Q: The target is ribonuclease VapC from Pseudomonadota.

Target sequence: MILLDTSVWIDHFRQKDAQVAAILQSGLALTHPFVIGELACGSLKSRTSILGLLGTLPQARAAREHEALFFIDRHKLMGQGIGYIDAHLLAATALTEGAKLWTRDKRLGALAQRLELAYLKAAH

Starting minibinder sequence: HENLYGVVLLLEQHMRATGVELAPEDSASLRDVKRRAYRDEATRGEVEDLVDIYFAALPAKRAAQ

A model of the two together, with the target as the first chain:
Amino acid sequence: MILLDTSVWIDHFRQKDAQVAAILQSGLALTHPFVIGELACGSLKSRTSILGLLGTLPQARAAREHEALFFIDRHKLMGQGIGYIDAHLLAATALTEGAKLWTRDKRLGALAQRLELAYLKAAH
Amino acid sequence: HENLYGVVLLLEQHMRATGVELAPEDSASLRDVKRRAYRDEATRGEVEDLVDIYFAALPAKRAAQ
């Protein structure tokens, strides 16, 4: 299962992306409450349809606040150029067995790779 | 710019997750709308109507928590 971050979803709804299409067609996409929340803050054209569908798809296990703070401290994520939501996505990926994180954010992607949580789809 | 094909793919993943099938007429409409959405020839209204038909077909509305 693959947790898609907010930027990956935004790109998917703006233009065709064969990699995201393949993930959706294979039933591999995971959601997260904070990704849905970030999308809800954006300018979605098909807002009710998108948020309704995302809200009932399989979700990664969301970290509780203390679990996320512990994860930041344990893995030294402070001062690495990522935000709190990014740290939550890493923690949720780690808490969800067999999950990988796909992000277009370079810094988050590098941290996910260091933690062996990155989705490493090779070719386009 | 809006990728309505992307909304159809999301709908189809949700259908696979729930196992809910549409009536034959609505399944035929979905295939037609999907093909036209790939070519940027579908309307938002057509796609949203299919999503609404699908949610109405769910046996019990799962409470979003």

Every structure and binding outcome here is computed rather than measured.

The first candidate has R44E and E48Y in helix 3. Binder R44 rests against the like-charged target K45, while binder E48 only grazes target K45, S46 and S49. What happens?

A: Predicted binding is much weaker, so both changes are dropped. E44 forms a salt bridge with target K45, and Y48 lies against target S46 and S49. However, binder V7 loses target F13 and I50, and binder E2 loses its hydrogen bond to target S46. Those losses may outweigh the new charge pair.

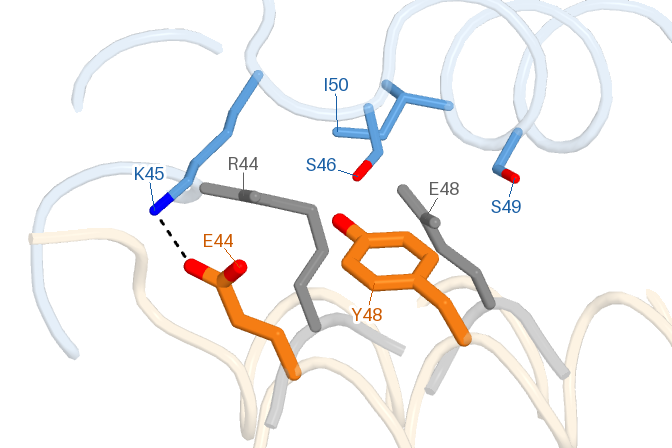
E48Y and R44E near target K45, S46, S49 and I50, with old side chains gray, new ones orange and target residues blue. These views use one predicted model apiece and draw its polar contacts as dashes; the text follows the consensus of the predictions, so the two can differ.

Q: Binder Q13, in helix 1, touches target L24, G27, A29 and L57 and hydrogen-bonds to the A29 backbone. What does Q13M do?

A: Predicted affinity is about the same, and the starting design stays. Methionine gives up the hydrogen bond but still meets target L24, A29 and L57, so nonpolar contact plausibly compensates.

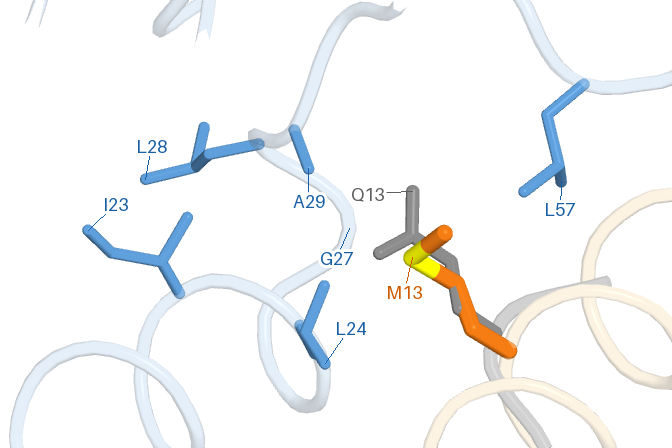
Q13M among target L24, G27, A29 and L57.

Q: What about L9V with R44H? Binder L9, in helix 1, sits against target A21, L24 and Q25, and binder R44 against target K45.

A: This candidate is predicted to bind far more weakly and is set aside. V9 touches target H12, A21 and L24, H44 stays beside target K45, and binder Q13 loses its hold on target A29. The shorter, branched valine may reseat helix 1, but neither change can be blamed alone.

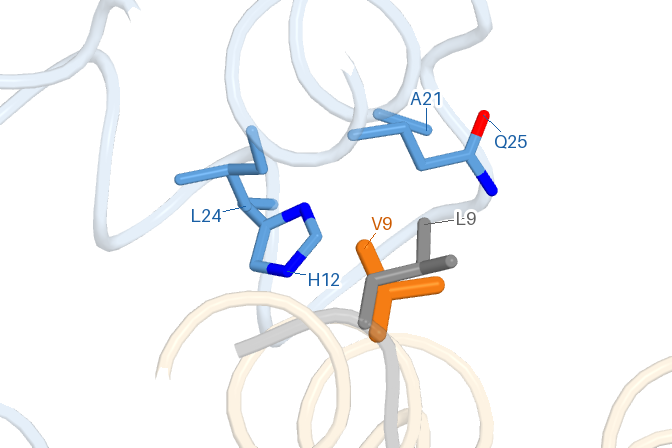
L9V beside target H12, A21, L24 and Q25.

Q: Binder Y38, in helix 2, leans on target K16 and hydrogen-bonds to it through its own backbone. How does Y38E fare?

A: It is predicted to be tolerated, with no real gain, and is not kept. E38 hardly reaches target K16, which suggests the tyrosine's contacts contribute little.

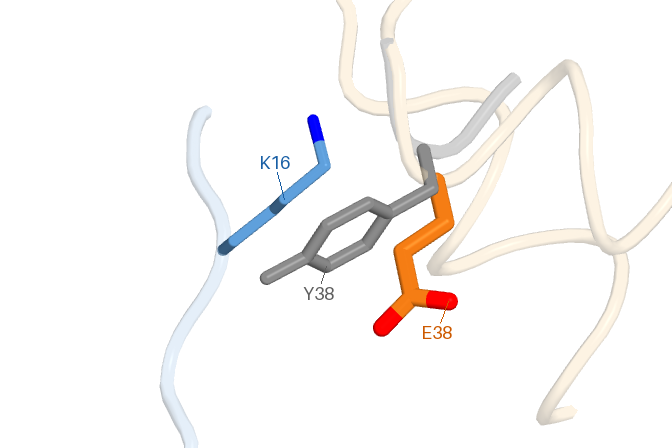
Y38E next to target K16.

Q: Next come Y5W and H14Y in helix 1. Binder Y5 touches target K16, while binder H14 touches target L53, T56 and L57 and hydrogen-bonds to T56. What is the result?

A: The pair is expected to hurt badly and is discarded. W5 adds contact with target A21, but Y14 loses target L57 and the hydrogen bond, and binder L9 and Q13 both come away from target L24. The larger rings may keep the helix from settling against the target.

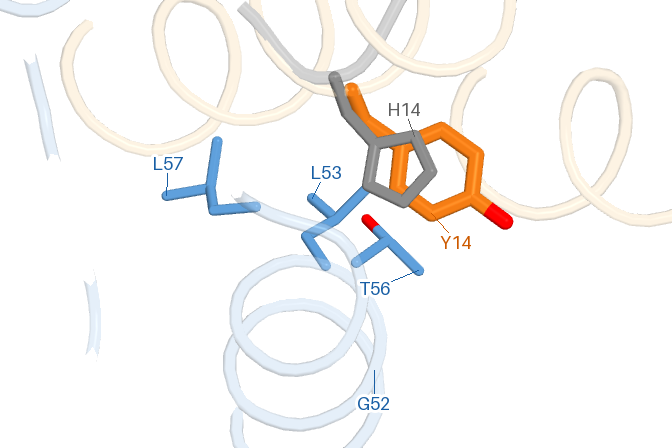
H14Y by target G52, L53, T56 and L57.

Q: And L10D with H14L? Binder L10, in helix 1, nestles among target W9, F13, L53 and L54, and binder H14 lies against target L53, T56 and L57.

A: Predicted affinity is far lower, so the starting design remains the best design so far. No reliable bound arrangement emerges, leaving the new contacts unknown. Burying a charged aspartate in such a hydrophobic patch is a likely cause, although H14L may contribute.

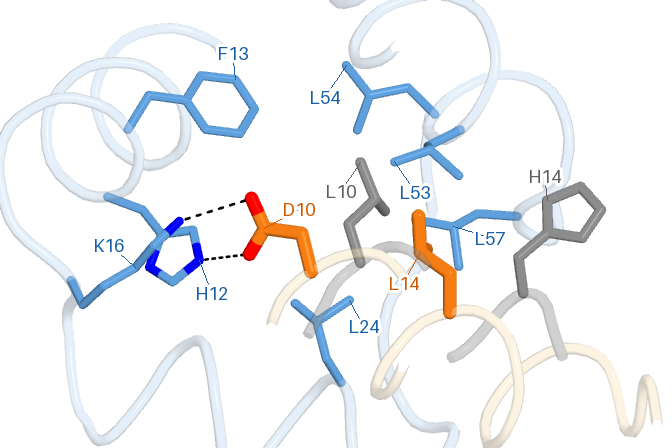
L10D and H14L with target F13, L24, L53, L54 and L57.

Q: Suppose H1S is paired with Y38E. Binder H1, in the opening loop, just brushes target F13 and R14, and binder Y38 contacts target K16.

A: Predicted binding is stronger, and this becomes the best design so far. S1 only skims target R14 and K45, and E38 skims target K16, while binder E48 gains packing and a hydrogen bond with target S46. Since Y38E alone is neutral, the gain points to H1S or the combination, though the serine's own contacts do not explain it.

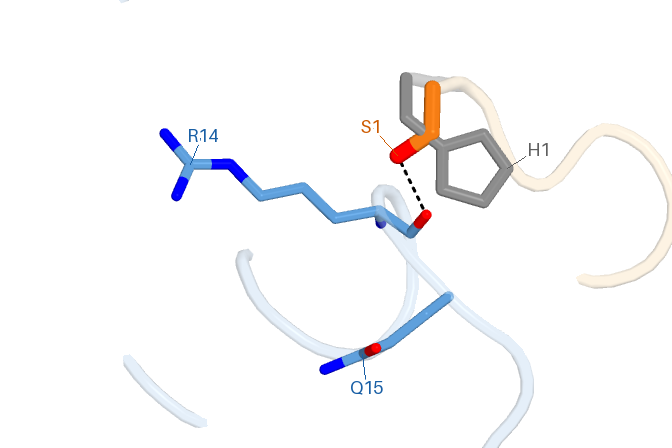
H1S near target R14 and Q15.

Q: On that design, what does H14A do? The binder's histidine touches target L53, T56 and L57, with a hydrogen bond to T56.

A: This candidate is predicted to bind much more tightly, and H14A is carried forward. Alanine itself makes little contact, but binder Y54 now meets target T56 and hydrogen-bonds to it, and binder L10 reaches target I50. The histidine probably takes up room that its neighbours can use to better effect.

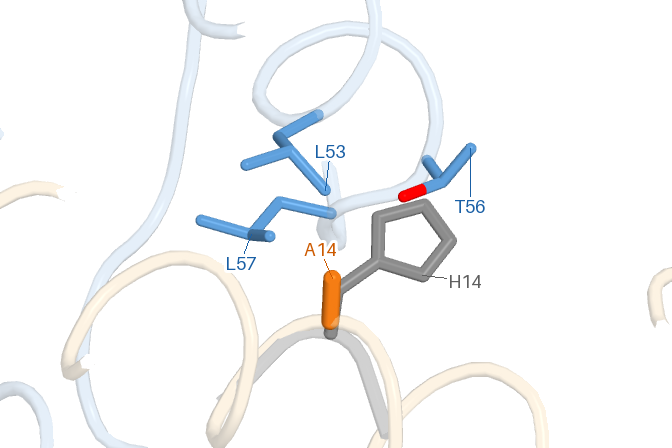
H14A facing target L53, T56 and L57.

Q: Binder K34, in helix 2, has only fleeting contact with target Q25. What about K34H?

A: Predicted affinity is essentially unchanged, so lysine stays. Histidine is just as marginal at target Q25, consistent with a position on the fringe of the interface.

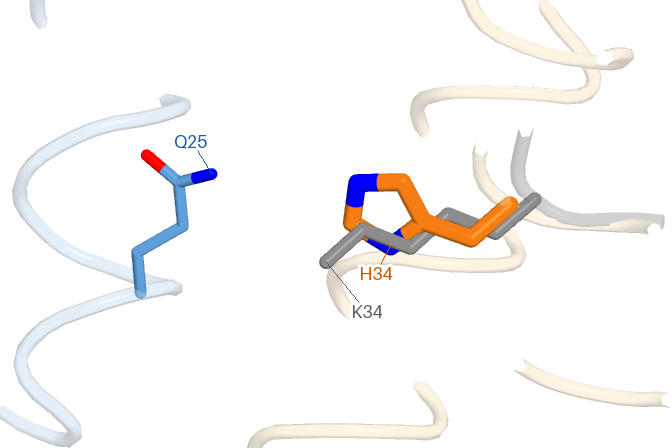
K34H near target Q25.

Q: How do D49E and A60R fare? Both binder positions are in helix 3, and neither has lasting contact with the target.

A: They are predicted to be tolerated without benefit and are not adopted. Neither new side chain engages the target, which probably explains the lack of effect.

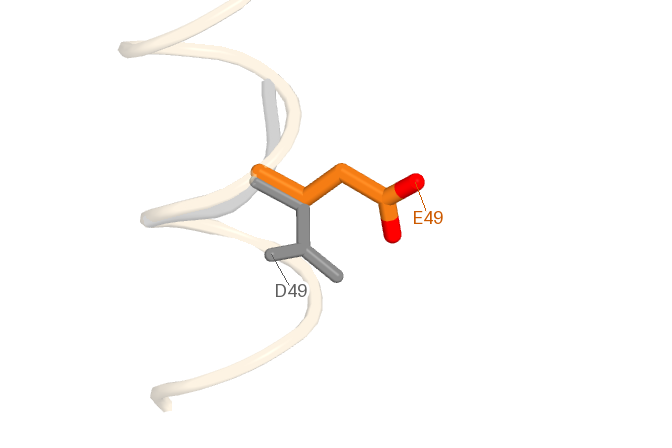
D49E, with no target residue close enough to draw.

Q: What if Q13M and K34H come together? Binder Q13 contacts target L24, G27, A29 and L57, bonding to the A29 backbone, and binder K34 grazes target Q25.

A: Predicted binding holds level, and the best design so far stands. M13 covers the same residues without the hydrogen bond, and H34 remains peripheral. Filling the space at binder position 13 seems to be enough.

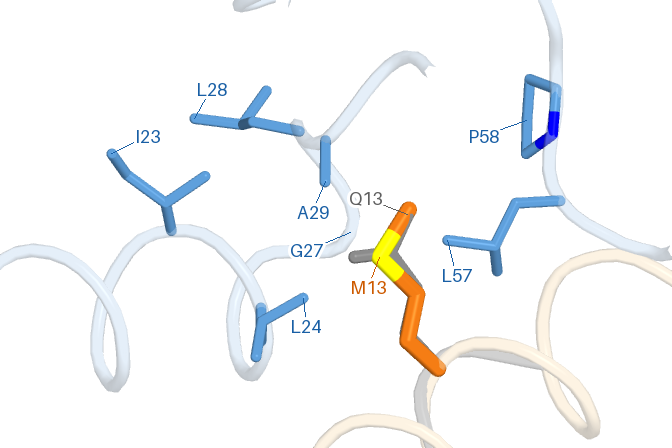
Q13M with target L24, G27, A29, L57 and P58.

Q: And Q13M with R44Q? Binder Q13 has those same contacts, and binder R44 sits against the positive target K45.

A: There is no appreciable shift in predicted affinity, and neither change is kept. M13 preserves the packing. Q44 removes the like-charge pairing and hydrogen-bonds to the backbone of target K45, and binder E2 gains bonds to the backbone of target K45 and S46. Meanwhile, binder S1 and E48 lose hydrogen bonds to target R14 and S46 respectively, so gains and losses may cancel.

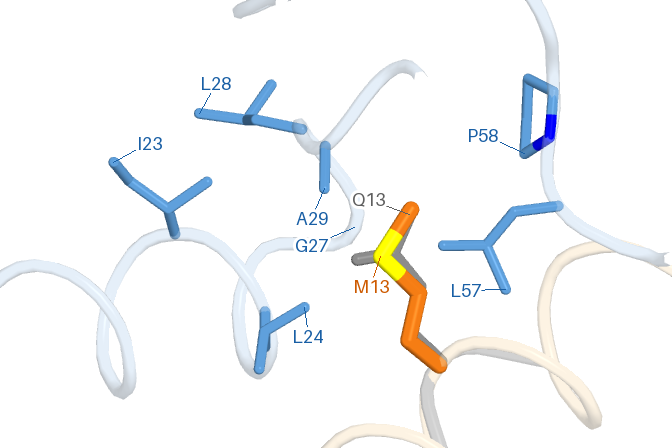
Q13M beside target L24, G27, A29 and L57.

Q: Binder V7, in helix 1, fits against target F13 and I50, and binder E48 hydrogen-bonds to target S46. What follows from V7F with E48R?

A: Predicted binding is weaker, so the pair is dropped. F7 touches target S46, S49, I50 and L53 but no longer F13, and R48 scarcely meets target S49. Binder L10 also loses target I50. The ring may be too large for the valine's niche, though losing the glutamate's hydrogen bond could matter too.

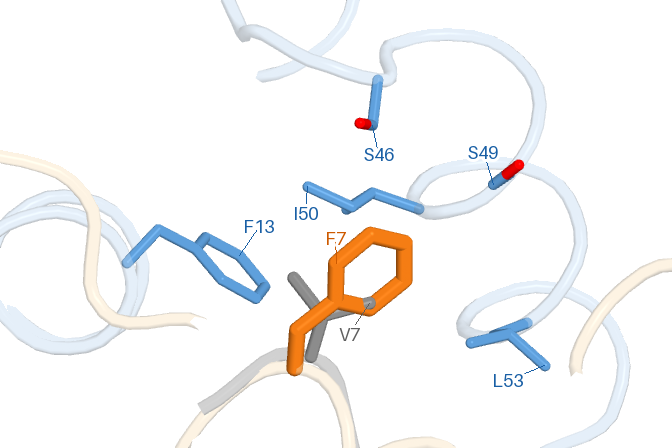
V7F among target F13, S46, S49, I50 and L53.

Q: What about L11F with E48D? Binder L11, in helix 1, rests on target L53, and binder E48 bonds to target S46.

A: The changes are expected neither to help nor to hurt, and they are left out. F11 still rests on target L53, and the shorter D48 hydrogen-bonds to target S49 instead. Each appears to do much the same job as its predecessor.

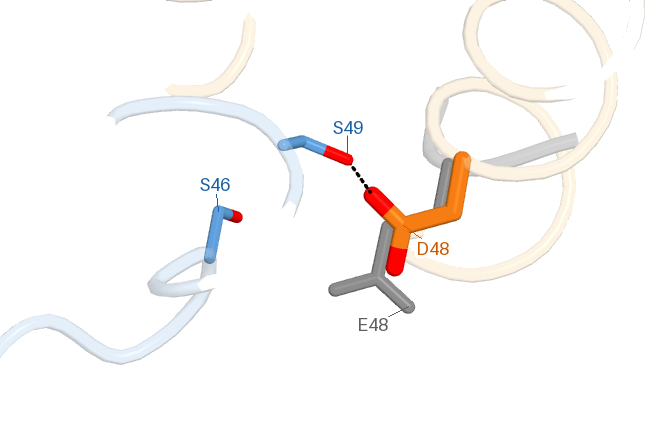
E48D near target S46 and S49.

Q: How does Q13M do alone on the best design so far, where binder Q13 still touches target L24, G27, A29 and L57 and bonds to the A29 backbone?

A: Again it is predicted to be tolerated with no advantage, so glutamine stays. Methionine keeps those neighbours, supporting the inference that the hydrogen bond is replaceable.

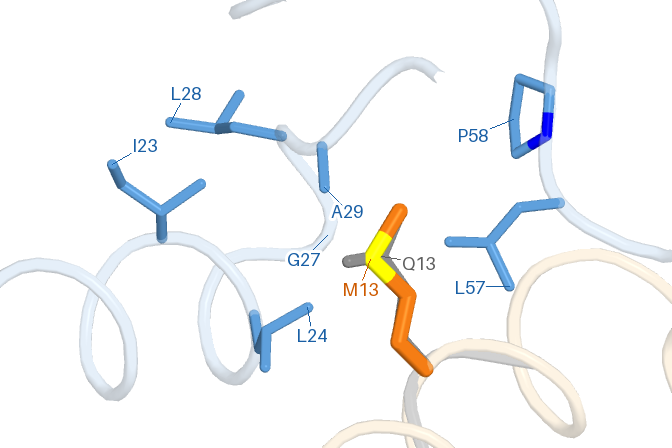
Q13M against target L24, G27, A29 and L57.

Q: Binder D52, in helix 3, makes no persistent target contact. What does D52R do?

A: Predicted affinity stays about level, and the change is not taken up. Arginine finds no steady partner either, so the reversed charge is probably too distant to matter.

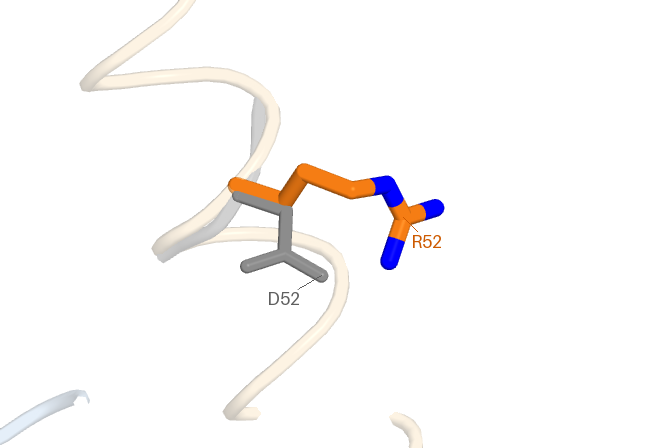
D52R, with no target residue in drawing range.

Q: And I53V with P59R? These binder residues are also in helix 3, without steady target contact.

A: Together they are predicted to be advantageous, and both are carried forward. Neither new residue settles against the target, though binder E48 regains packing with target S46. Replacing proline, which disrupts helices, might steady helix 3, but the contacts do little to explain the gain, and neither change is isolated.

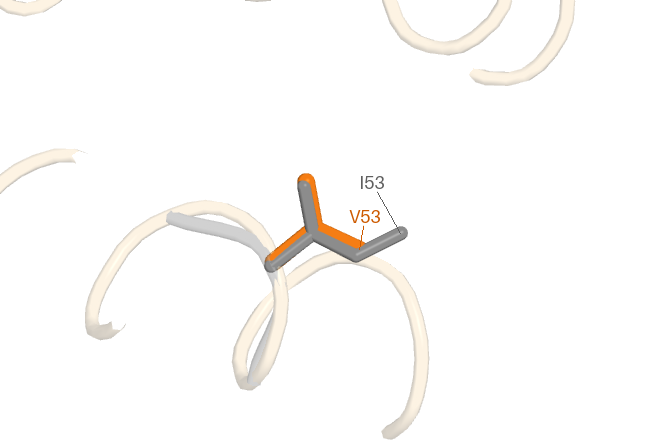
I53V, with no target residue near enough to show.

Q: What happens with S1Y and V7W? Binder S1 hydrogen-bonds to the backbone of target R14, and binder V7 touches target F13 and I50.

A: Predicted affinity is much lower, and both are rejected. Y1 lies against target R14 and Q15 without the hydrogen bond, W7 spreads over target F13, S46, S49 and I50, and binder Y5 loses target K16. Extra bulk at either position may displace the start of helix 1.

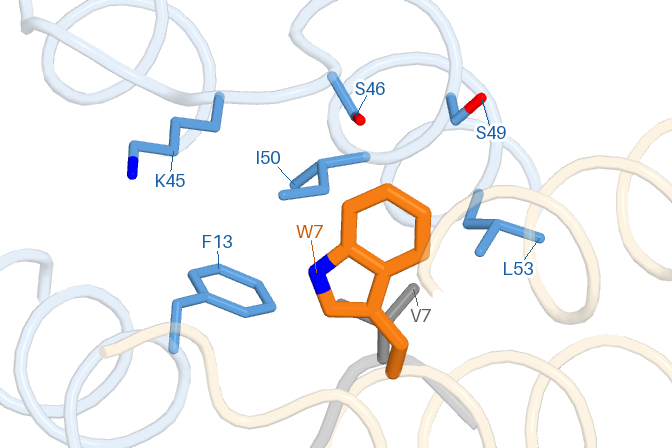
V7W amid target F13, K45, S46, S49, I50 and L53.

Q: Which design is best overall?

A: It is the one carrying H1S, H14A, Y38E, I53V and P59R. Its interface is modelled with confidence, and its predicted binding is much stronger than that of the starting design.

Final sequence: SENLYGVVLLLEQAMRATGVELAPEDSASLRDVKRRAERDEATRGEVEDLVDVYFAALRAKRAAQ

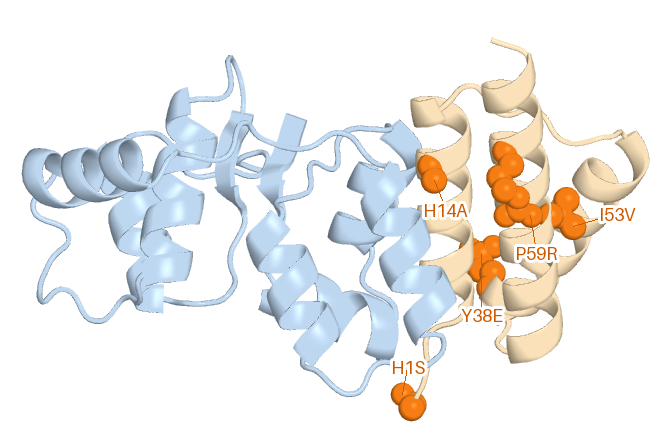
The whole final complex, with the target pale blue, the binder pale orange and side chains that differ from the start as orange spheres.

Q: What does this target want from a binder?

A: The predictions favor a hydrophobic face on helix 1, with binder V7, L10 and L11 covering the patch formed by target W9, F13, I50, L53 and L54. Binder L9 and either glutamine or methionine at position 13 cover the area around target L24. Helix 3 adds V51, Y54 and F55 around target L53. The clearest preference is for a small side chain, alanine, at binder position 14, which apparently lets binder Y54 reach target T56.

Polar side chains line the edges. Binder N3 and R16 hydrogen-bond to the target's backbone, binder D40 pairs with target K16, and binder E48 bonds to target S46. Serine appears to suit binder position 1, while positions 34, 38, 49, 52 and 60 tolerate the changes tried.

The predictions argue against a charge at binder position 10, a shorter side chain at 9, and large rings at 7 or 14, although each warning comes from paired changes. They favor keeping helix 1 closely seated over adding a salt bridge or extra bulk at its expense.